Researcher: The target is the molybdopterin synthase sulfur carrier subunit from the PVC group: MIKVLFFAQLKDAFGVGERTMEAREGTTVSEFIQSLFEETAVARLKGLPMLYSINEDFVDENQALRDKDTLALLPPVAGG

The starting antibody Fv is: VH: EVQLVESGGGLVQPGGSLRLSCAASGFTVSDYFIHWVRQAPGKGLEWVASIYTNFDLIYYADSVKGRFTISADTSKNTAYLQMNSLRAEDTAVYYCARSDDNGNYAYWGQGTLVTVSS VL: DIQMTQSPSSLSASVGDRVTITCRASQSGLIAVAWYQQKPGKAPKLLIYSNKFLQSGVPSRFSGSRSGTDFTLTISSLQPEDFATYYCQQLTDPPPTFGQGTKVEIK

The predicted pose of the binder on its target:
């Protein structure tokens, strides 16, 4: 089980700022995100640029997830 | 191969207008954020405006809001920056850039010079 | 807005030197920083993304790190082609802001 934090457009699409979700040990961020964006609520956001952090440390999409990780999904800012 | 080419820079008087073009190749302009970043002579980089056409996202720096308009024409695969009410402090090289999947400005054009001077 | 304050504004170094450039963010939080190299008359080139990851095609002598609100670019052994101006950029708090630049010159 991992905790997923949603920011910006993702928070709006899910209607919540976080969710507890299942992820198999060793699933990469990219594999998890691919599965997440199959959900109808967020399918339209596929292709939006994304930053990832695990336990407050920015990672690339090849990083493997572990039980009890906190994964944050941050669309990068483009404006002010 | 991803490529961006700016054009349309030149000399203009204060209060004047120019339209810059950012011609894209190797990708579809509506599928990515396109940014305008400027650099005054001898100075650093300043973000100006961004557009992501497929998500209807447009953003401006406070210094240009109300004067500049960013747009894209998908049929010409080109982004534009319409600059109105130009001021001397708008003098800069203007770059267009495209984000990668993480939002980093991974692809840049060569820049086009805008000089605003009496 | 997050201000990114680079230091030093310029430095002189010799080929082979270890060079360290720092950007300090004006606020704490979850901040992602990219680093760019710019040579005179050229567009910036992305070197480091998300604080510490090397962009494809960038030599491994470049590295990035974070400690609190300090973000650091390190060149472990300066090469002749590394004399340039370097910029940091934060991408997590609107508007996206650049540091003012650090010019690295030959000694």
């Amino acid at each position: 089980m991992i905790k997923v934090l949603f920011f910006a457009q993702l928070k709006d699409a899910f209607g919540v700022g976080e969710r507890t979700m299942e992820a198999r040990e060793g699933t990469t961020v990219s594999e998890f995100i691919q599965s997440l964006f199959e959900e109808t609520a967020v399918a339209r956001l596929k292709g939006l640029p994304m930053l990832y952090s695990i336990n407050e440390d920015f990672v690339d999409e090849n990083q493997a997830l572990r039980d009890k990780d906190t994964l944050a999904l941050l669309p990068p800012v483009a404006g002010g | 191969e991803v490529q961006l080419v700016e054009s349309g820079g030149g000399l203009v008087q204060p209060g004047g207008s120019l339209r810059l073009s950012c011609a894209a190749s190797g990708f579809t302009v509506s599928d990515y954020f396109i940014h305008w970043v400027r650099q005054a002579p001898g100075k650093g980089l300043e973000w100006v405006a961004s557009i992501y056409t497929n998500f209807d996202l447009i953003y401006y720096a406070d210094s240009v809001k109300g004067r500049f308009t960013i747009s894209a024409d998908t049929s010409k695969n080109t982004a534009y920056l319409q600059m109105n009410s130009l001021r001397a402090e708008d003098t800069a090289v203007y770059y267009c850039a495209r984000s990668d999947d993480n939002g980093n400005y991974a692809y840049w054009g060569q820049g086009t010079l805008v000089t605003v001077s009496s | 807005d997050i201000q990114m304050t680079q230091s030093p504004s310029s430095l002189s170094a010799s080929v082979g030197d270890r060079v360290t450039i720092t950007c300090r963010a004006s606020q704490s939080g979850l901040i992602a920083v990219a680093w760019y190299q710019q040579k005179p008359g050229k567009a910036p080139k992305l070197l480091i993304y998300s604080n510490k990851f090397l962009q494809s095609g960038v030599p491994s002598r470049f590295s990035g790190s974070r400690s609190g609100t300090d973000f650091t670019l390190t060149i472990s052994s300066l090469q002749p082609e590394d004399f340039a101006t370097y910029y940091c950029q934060q991408l997590t708090d609107p508007p996206p802001t650049f540091g003012q630049g650090t010019k690295v010159e030959i000694k």

Modeller: Every structure and binding effect here is predicted from modelled complexes, not measured.

Researcher: Numbering each chain sequentially, with H: for heavy, L: for light and no prefix for the target, what does L:p.Phe53Met in CDR-L2 do?

Modeller: Computed binding is essentially unchanged, so the starting design remains the template. The phenylalanine rests against Val59 and Asp60, whereas methionine finds no lasting partner. Heavy-chain contacts also rearrange, with backbone hydrogen bonds to Ala78 and Met50 dropping out. The ring seems dispensable.

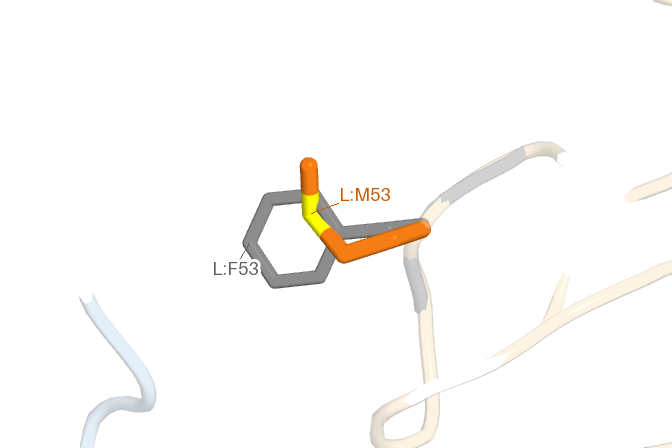
L:p.Phe53Met, with the old binder overlaid on the new pose; close-ups show old side chains in gray, new in orange and target residues in blue, though none is near enough here. Dashes in these pictures mark polar contacts in a single prediction; the description keeps to bonds found in a majority of the models.

Researcher: What about H:p.Tyr59Trp in CDR-H2?

Modeller: The calculation has no preference, and the template stays. The larger ring keeps tyrosine's contacts with Ala78 and Gly79 and reaches the terminal Gly80. Neighboring binder residues lose some hold on Ala78, which may cancel the gain.

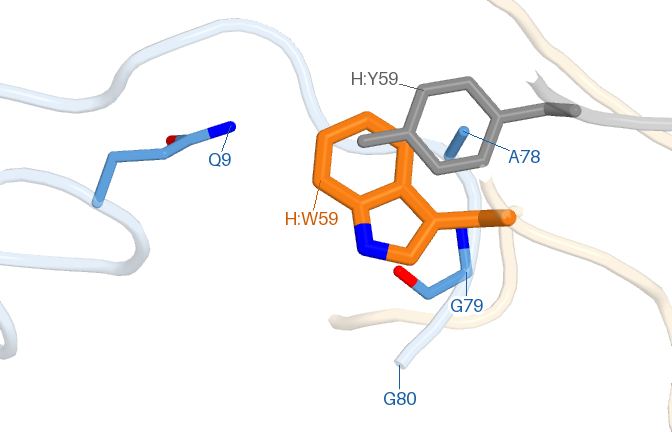
H:p.Tyr59Trp with Gln9, Ala78, Gly79 and Gly80.

Researcher: And H:p.Asp101Ile in CDR-H3?

Modeller: It is computed to be neutral and is not kept. Both residues hydrogen-bond to Met50 backbone to backbone, an interaction that needs no particular side chain.

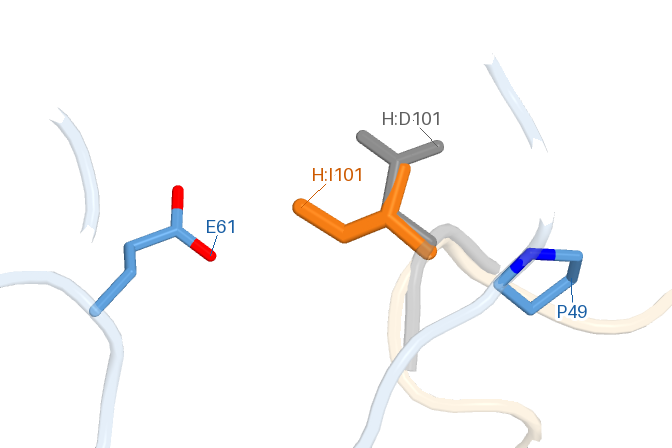
H:p.Asp101Ile with Pro49 and Glu61.

Researcher: How does L:p.Ala32Tyr in CDR-L1 fare?

Modeller: Computed binding goes down, so the template stands. Alanine fits against Leu51 and Phe58. Tyrosine keeps Phe58, reaches Leu74 and hydrogen-bonds to Ser53, but gives up Leu51. The pose shifts, and H:Trp47 and H:Ser50 lose contacts with Ala78. The ring probably needs more room than this spot offers.

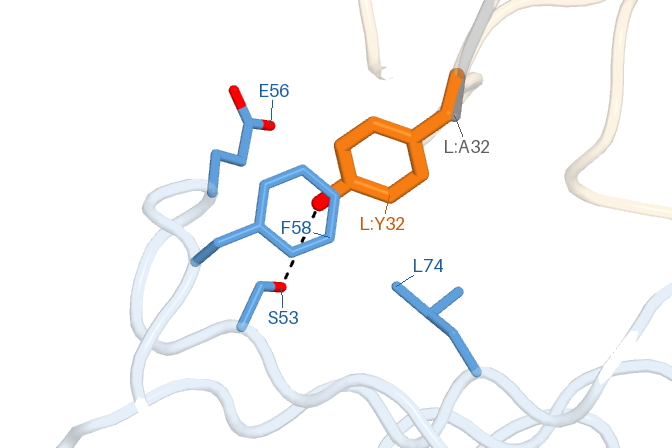
L:p.Ala32Tyr with Ser53, Glu56, Phe58 and Leu74, the old binder overlaid on the new pose.

Researcher: What does a positive charge do in CDR-L2, with L:p.Phe53Lys?

Modeller: It makes no real difference to computed binding and is set aside. Lysine retains the Val59 contact but loses Asp60, forming no salt bridge despite their opposite charges. CDR-H3 also loses its hydrogen bonds to Met50. As with methionine, the ring proves replaceable.

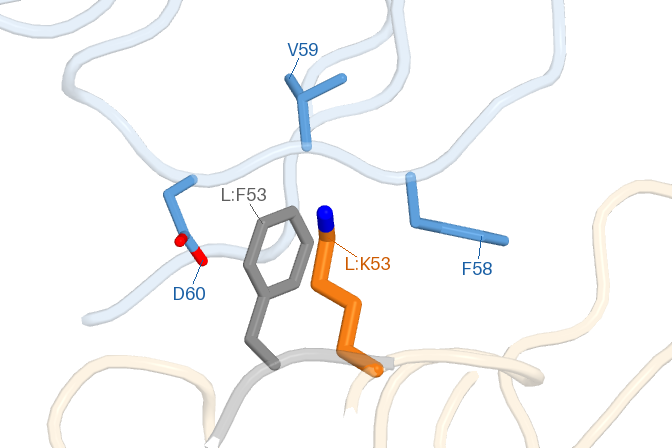
L:p.Phe53Lys with Phe58, Val59 and Asp60.

Researcher: What happens with L:p.Leu91Ile in CDR-L3?

Modeller: The calculation favors it, and this mutant becomes the template. Leucine contributes a backbone hydrogen bond with Val77. Isoleucine preserves that and also nestles against Leu51 and Pro76, although L:Pro96 loses touch with Gly79. Branching closer to the backbone probably places the same hydrophobic bulk where the target can meet it.

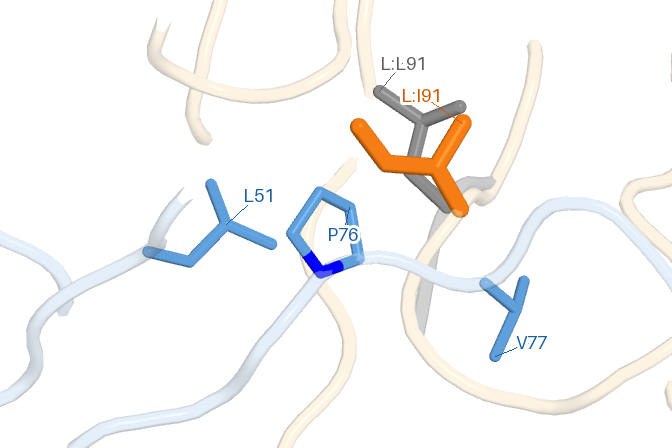
L:p.Leu91Ile with Leu51, Pro76 and Val77.

Researcher: And next door, L:p.Thr92Gln?

Modeller: That replacement is computed to be unfavorable and is dropped. Threonine lies against Phe58, while the longer glutamine meets Leu74 instead. H:Phe33 also loses its contact with Ala78, and H:Ser50 its hydrogen bond there. A compact residue appears to suit the surface of Phe58 better.

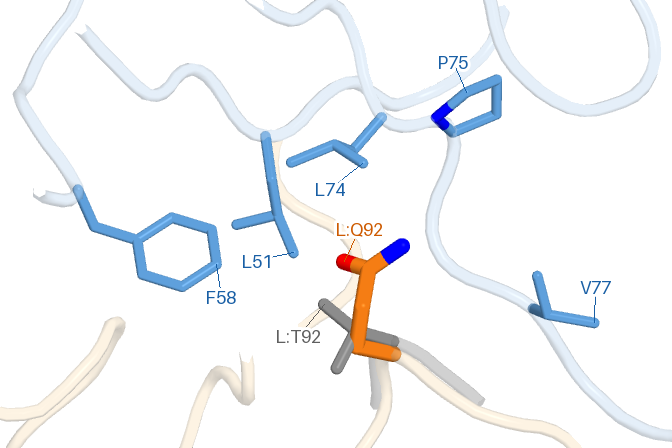
L:p.Thr92Gln with Leu51, Phe58, Leu74, Pro75 and Val77.

Researcher: How about L:p.Ala32Met?

Modeller: Computed binding falls sharply, and the template is retained. Alanine's fit against Leu51 and Phe58 gives way to a complex too uncertain for contacts to be assigned. Together with tyrosine, this suggests a tight space that resists even a flexible, hydrophobic enlargement.

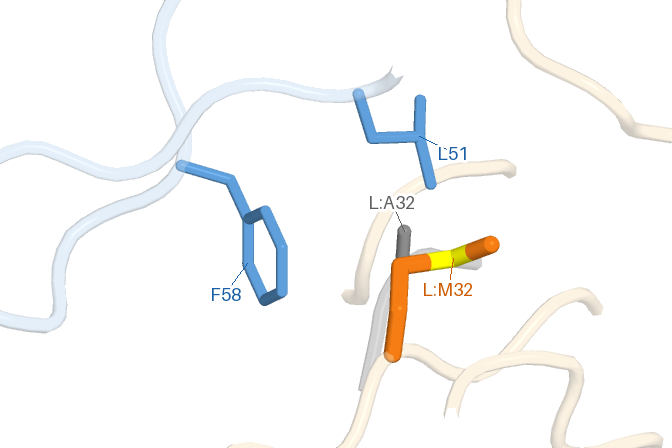
L:p.Ala32Met with Leu51 and Phe58.

Researcher: Back on the heavy chain, what does H:p.Tyr59Met do?

Modeller: It comes out level with the template, which stays. Methionine exchanges the Ala78 and Gly79 contacts for Val77. H:Phe33 likewise moves from Ala78 to Val77, and H:Trp47 loses its packing against the target's tail. That glycine-rich tail may be flexible enough to accommodate different side chains here.

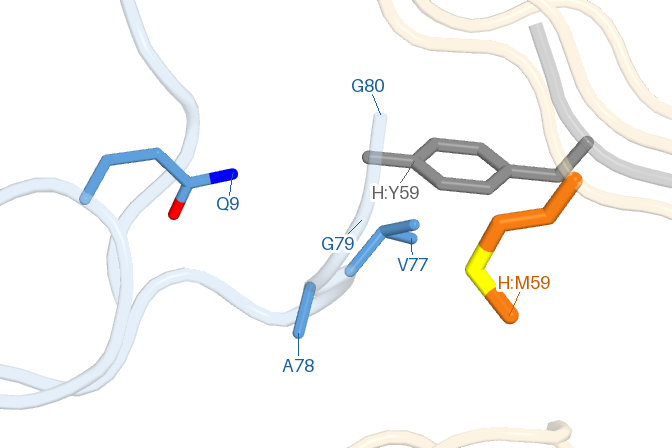
H:p.Tyr59Met with Gln9, Val77, Ala78, Gly79 and Gly80.

Researcher: And H:p.Leu57Phe, also in CDR-H2?

Modeller: Computed binding holds steady, so it is not adopted. Leucine only grazes Gln9 and Leu48. Phenylalanine leans more fully on Gln9, but covering a polar side chain at the interface's edge probably earns little.

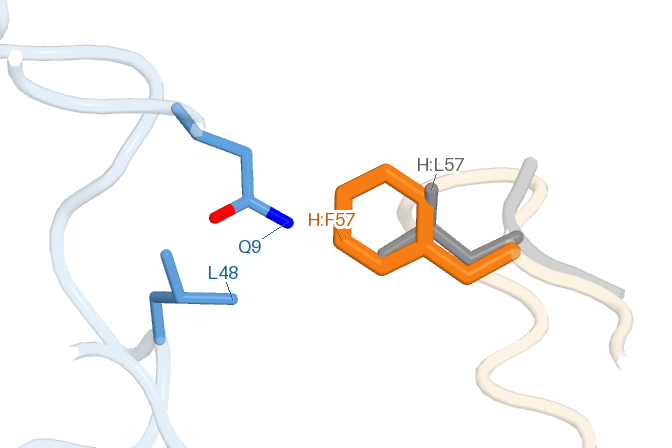
H:p.Leu57Phe with Gln9 and Leu48.

Researcher: What about H:p.His35Phe in CDR-H1?

Modeller: Computed binding goes up, and the replacement joins L:Ile91 in the template. Histidine hardly reaches Ala78, whereas phenylalanine sits against it, and L:Pro96 regains Gly79. A slightly larger, nonpolar ring plausibly makes a better wall around alanine's methyl group than a polar imidazole does.

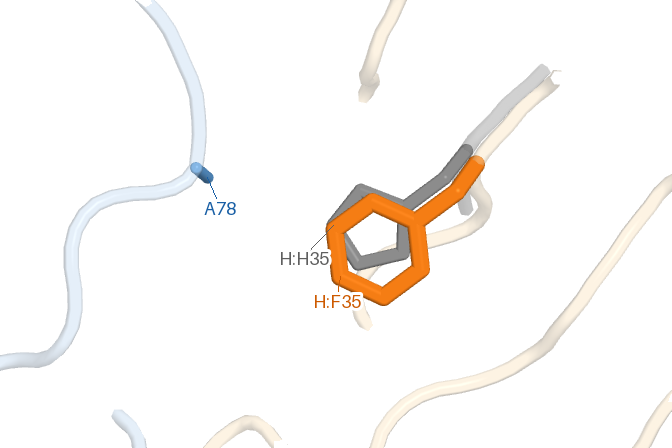
H:p.His35Phe with Ala78.

Researcher: How does H:p.Asp101Ser compare?

Modeller: The calculation is indifferent, leaving the template as it is. The backbone hydrogen bond with Met50 persists, and H:Tyr52 gains some packing against Gly47. Acidic, hydrophobic and small polar residues all perform alike, so the main chain seems to do the work.

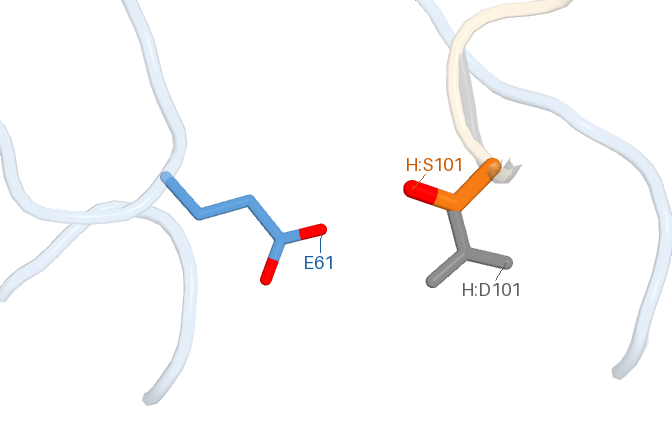
H:p.Asp101Ser with Glu61.

Researcher: What happens on restoring leucine with L:p.Ile91Leu?

Modeller: The reversal is disfavored by the calculation, so isoleucine stays. The Val77 hydrogen bond survives, but the Leu51 and Pro76 contacts vanish with no other contact changing. That supports side-chain fit as the source of isoleucine's advantage.

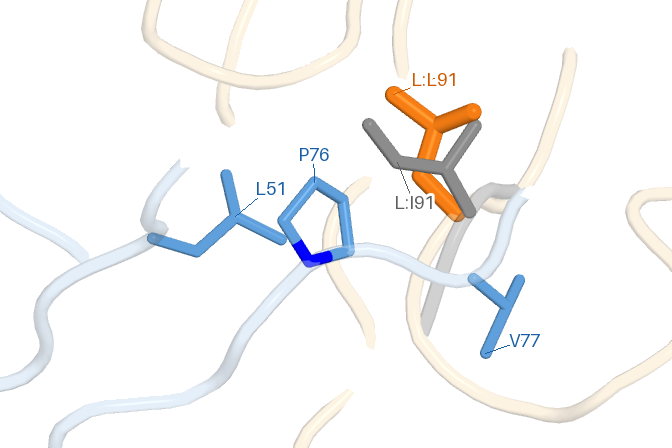
L:p.Ile91Leu with Leu51, Pro76 and Val77.

Researcher: And H:p.Phe33Tyr in CDR-H1?

Modeller: It is computed to be favorable and enters the template. Both rings lie against Pro49 and Ala78, and the added hydroxyl shows no hydrogen bond to the target. The contacts do not explain this gain.

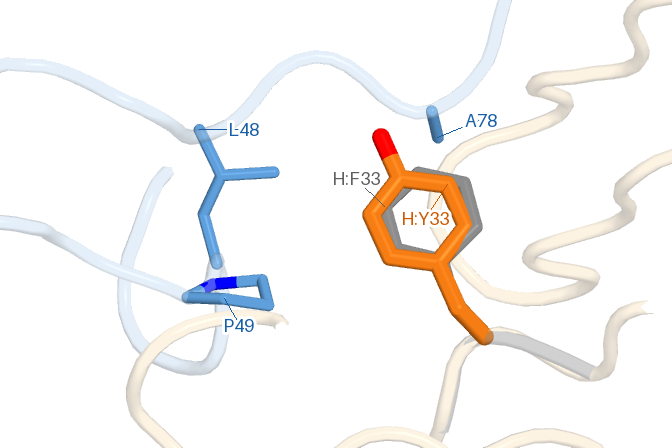
H:p.Phe33Tyr with Leu48, Pro49 and Ala78.

Researcher: What does H:p.Leu57Glu do?

Modeller: Computed binding stays about the same, and the template is unchanged. Glutamate turns leucine's glancing contact with Gln9 into a hydrogen bond, while H:Tyr52 loses Pro49. A peripheral hydrogen bond competes with water, which may limit its worth.

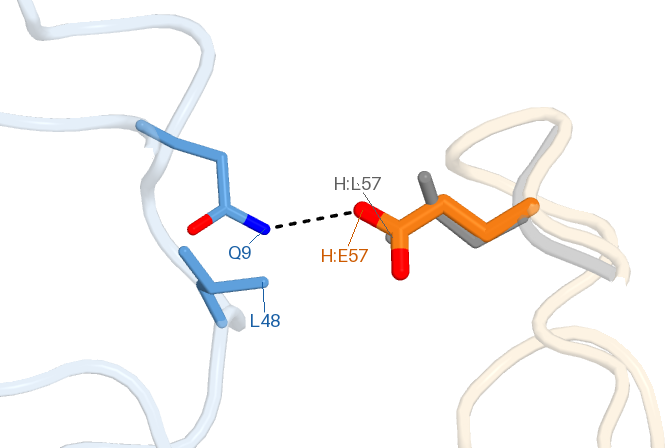
H:p.Leu57Glu with Gln9 and Leu48.

Researcher: Which design comes out best overall?

Modeller: The one carrying L:p.Leu91Ile, H:p.His35Phe and H:p.Phe33Tyr. Its computed binding is far above that of the starting design, and its interface is confidently modelled. Its sequence is: VH: EVQLVESGGGLVQPGGSLRLSCAASGFTVSDYYIFWVRQAPGKGLEWVASIYTNFDLIYYADSVKGRFTISADTSKNTAYLQMNSLRAEDTAVYYCARSDDNGNYAYWGQGTLVTVSS VL: DIQMTQSPSSLSASVGDRVTITCRASQSGLIAVAWYQQKPGKAPKLLIYSNKFLQSGVPSRFSGSRSGTDFTLTISSLQPEDFATYYCQQITDPPPTFGQGTKVEIK

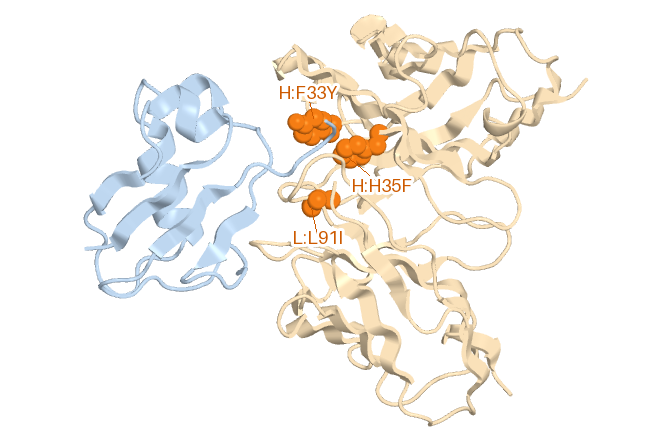
The final complex, with the target in pale blue, the binder in pale orange and the side chains that differ from the start as orange spheres.

Researcher: So what does this target want from a binder?

Modeller: The predictions favor enclosing its C-terminal tail, from Pro76 to Gly80. Ala78 is surrounded by aromatic rings, with tyrosine preferred at H:33 and phenylalanine at H:35, alongside H:Trp47, while H:Ser50 hydrogen-bonds to its backbone. Isoleucine at L:91 meets Leu51 and Pro76 and makes a backbone bond with Val77, and L:Pro94 and L:Pro96 line the tail.

On either side, H:Tyr52 and H:Phe55 cover the stretch from Leu45 to Pro49, CDR-H3 bonds to the Met50 backbone, L:Leu30 lies against Phe58 and Leu74, and L:Lys52 pairs with Asp57. Of these contacts, only H:101's is probed by replacement. That position, H:57, H:59 and L:53 tolerate varied side chains without predicted gain.

Around Phe58, the predictions favor compact residues: alanine at L:32 and threonine at L:92. They argue against lengthening either one, and against treating leucine at L:91 as equivalent to isoleucine.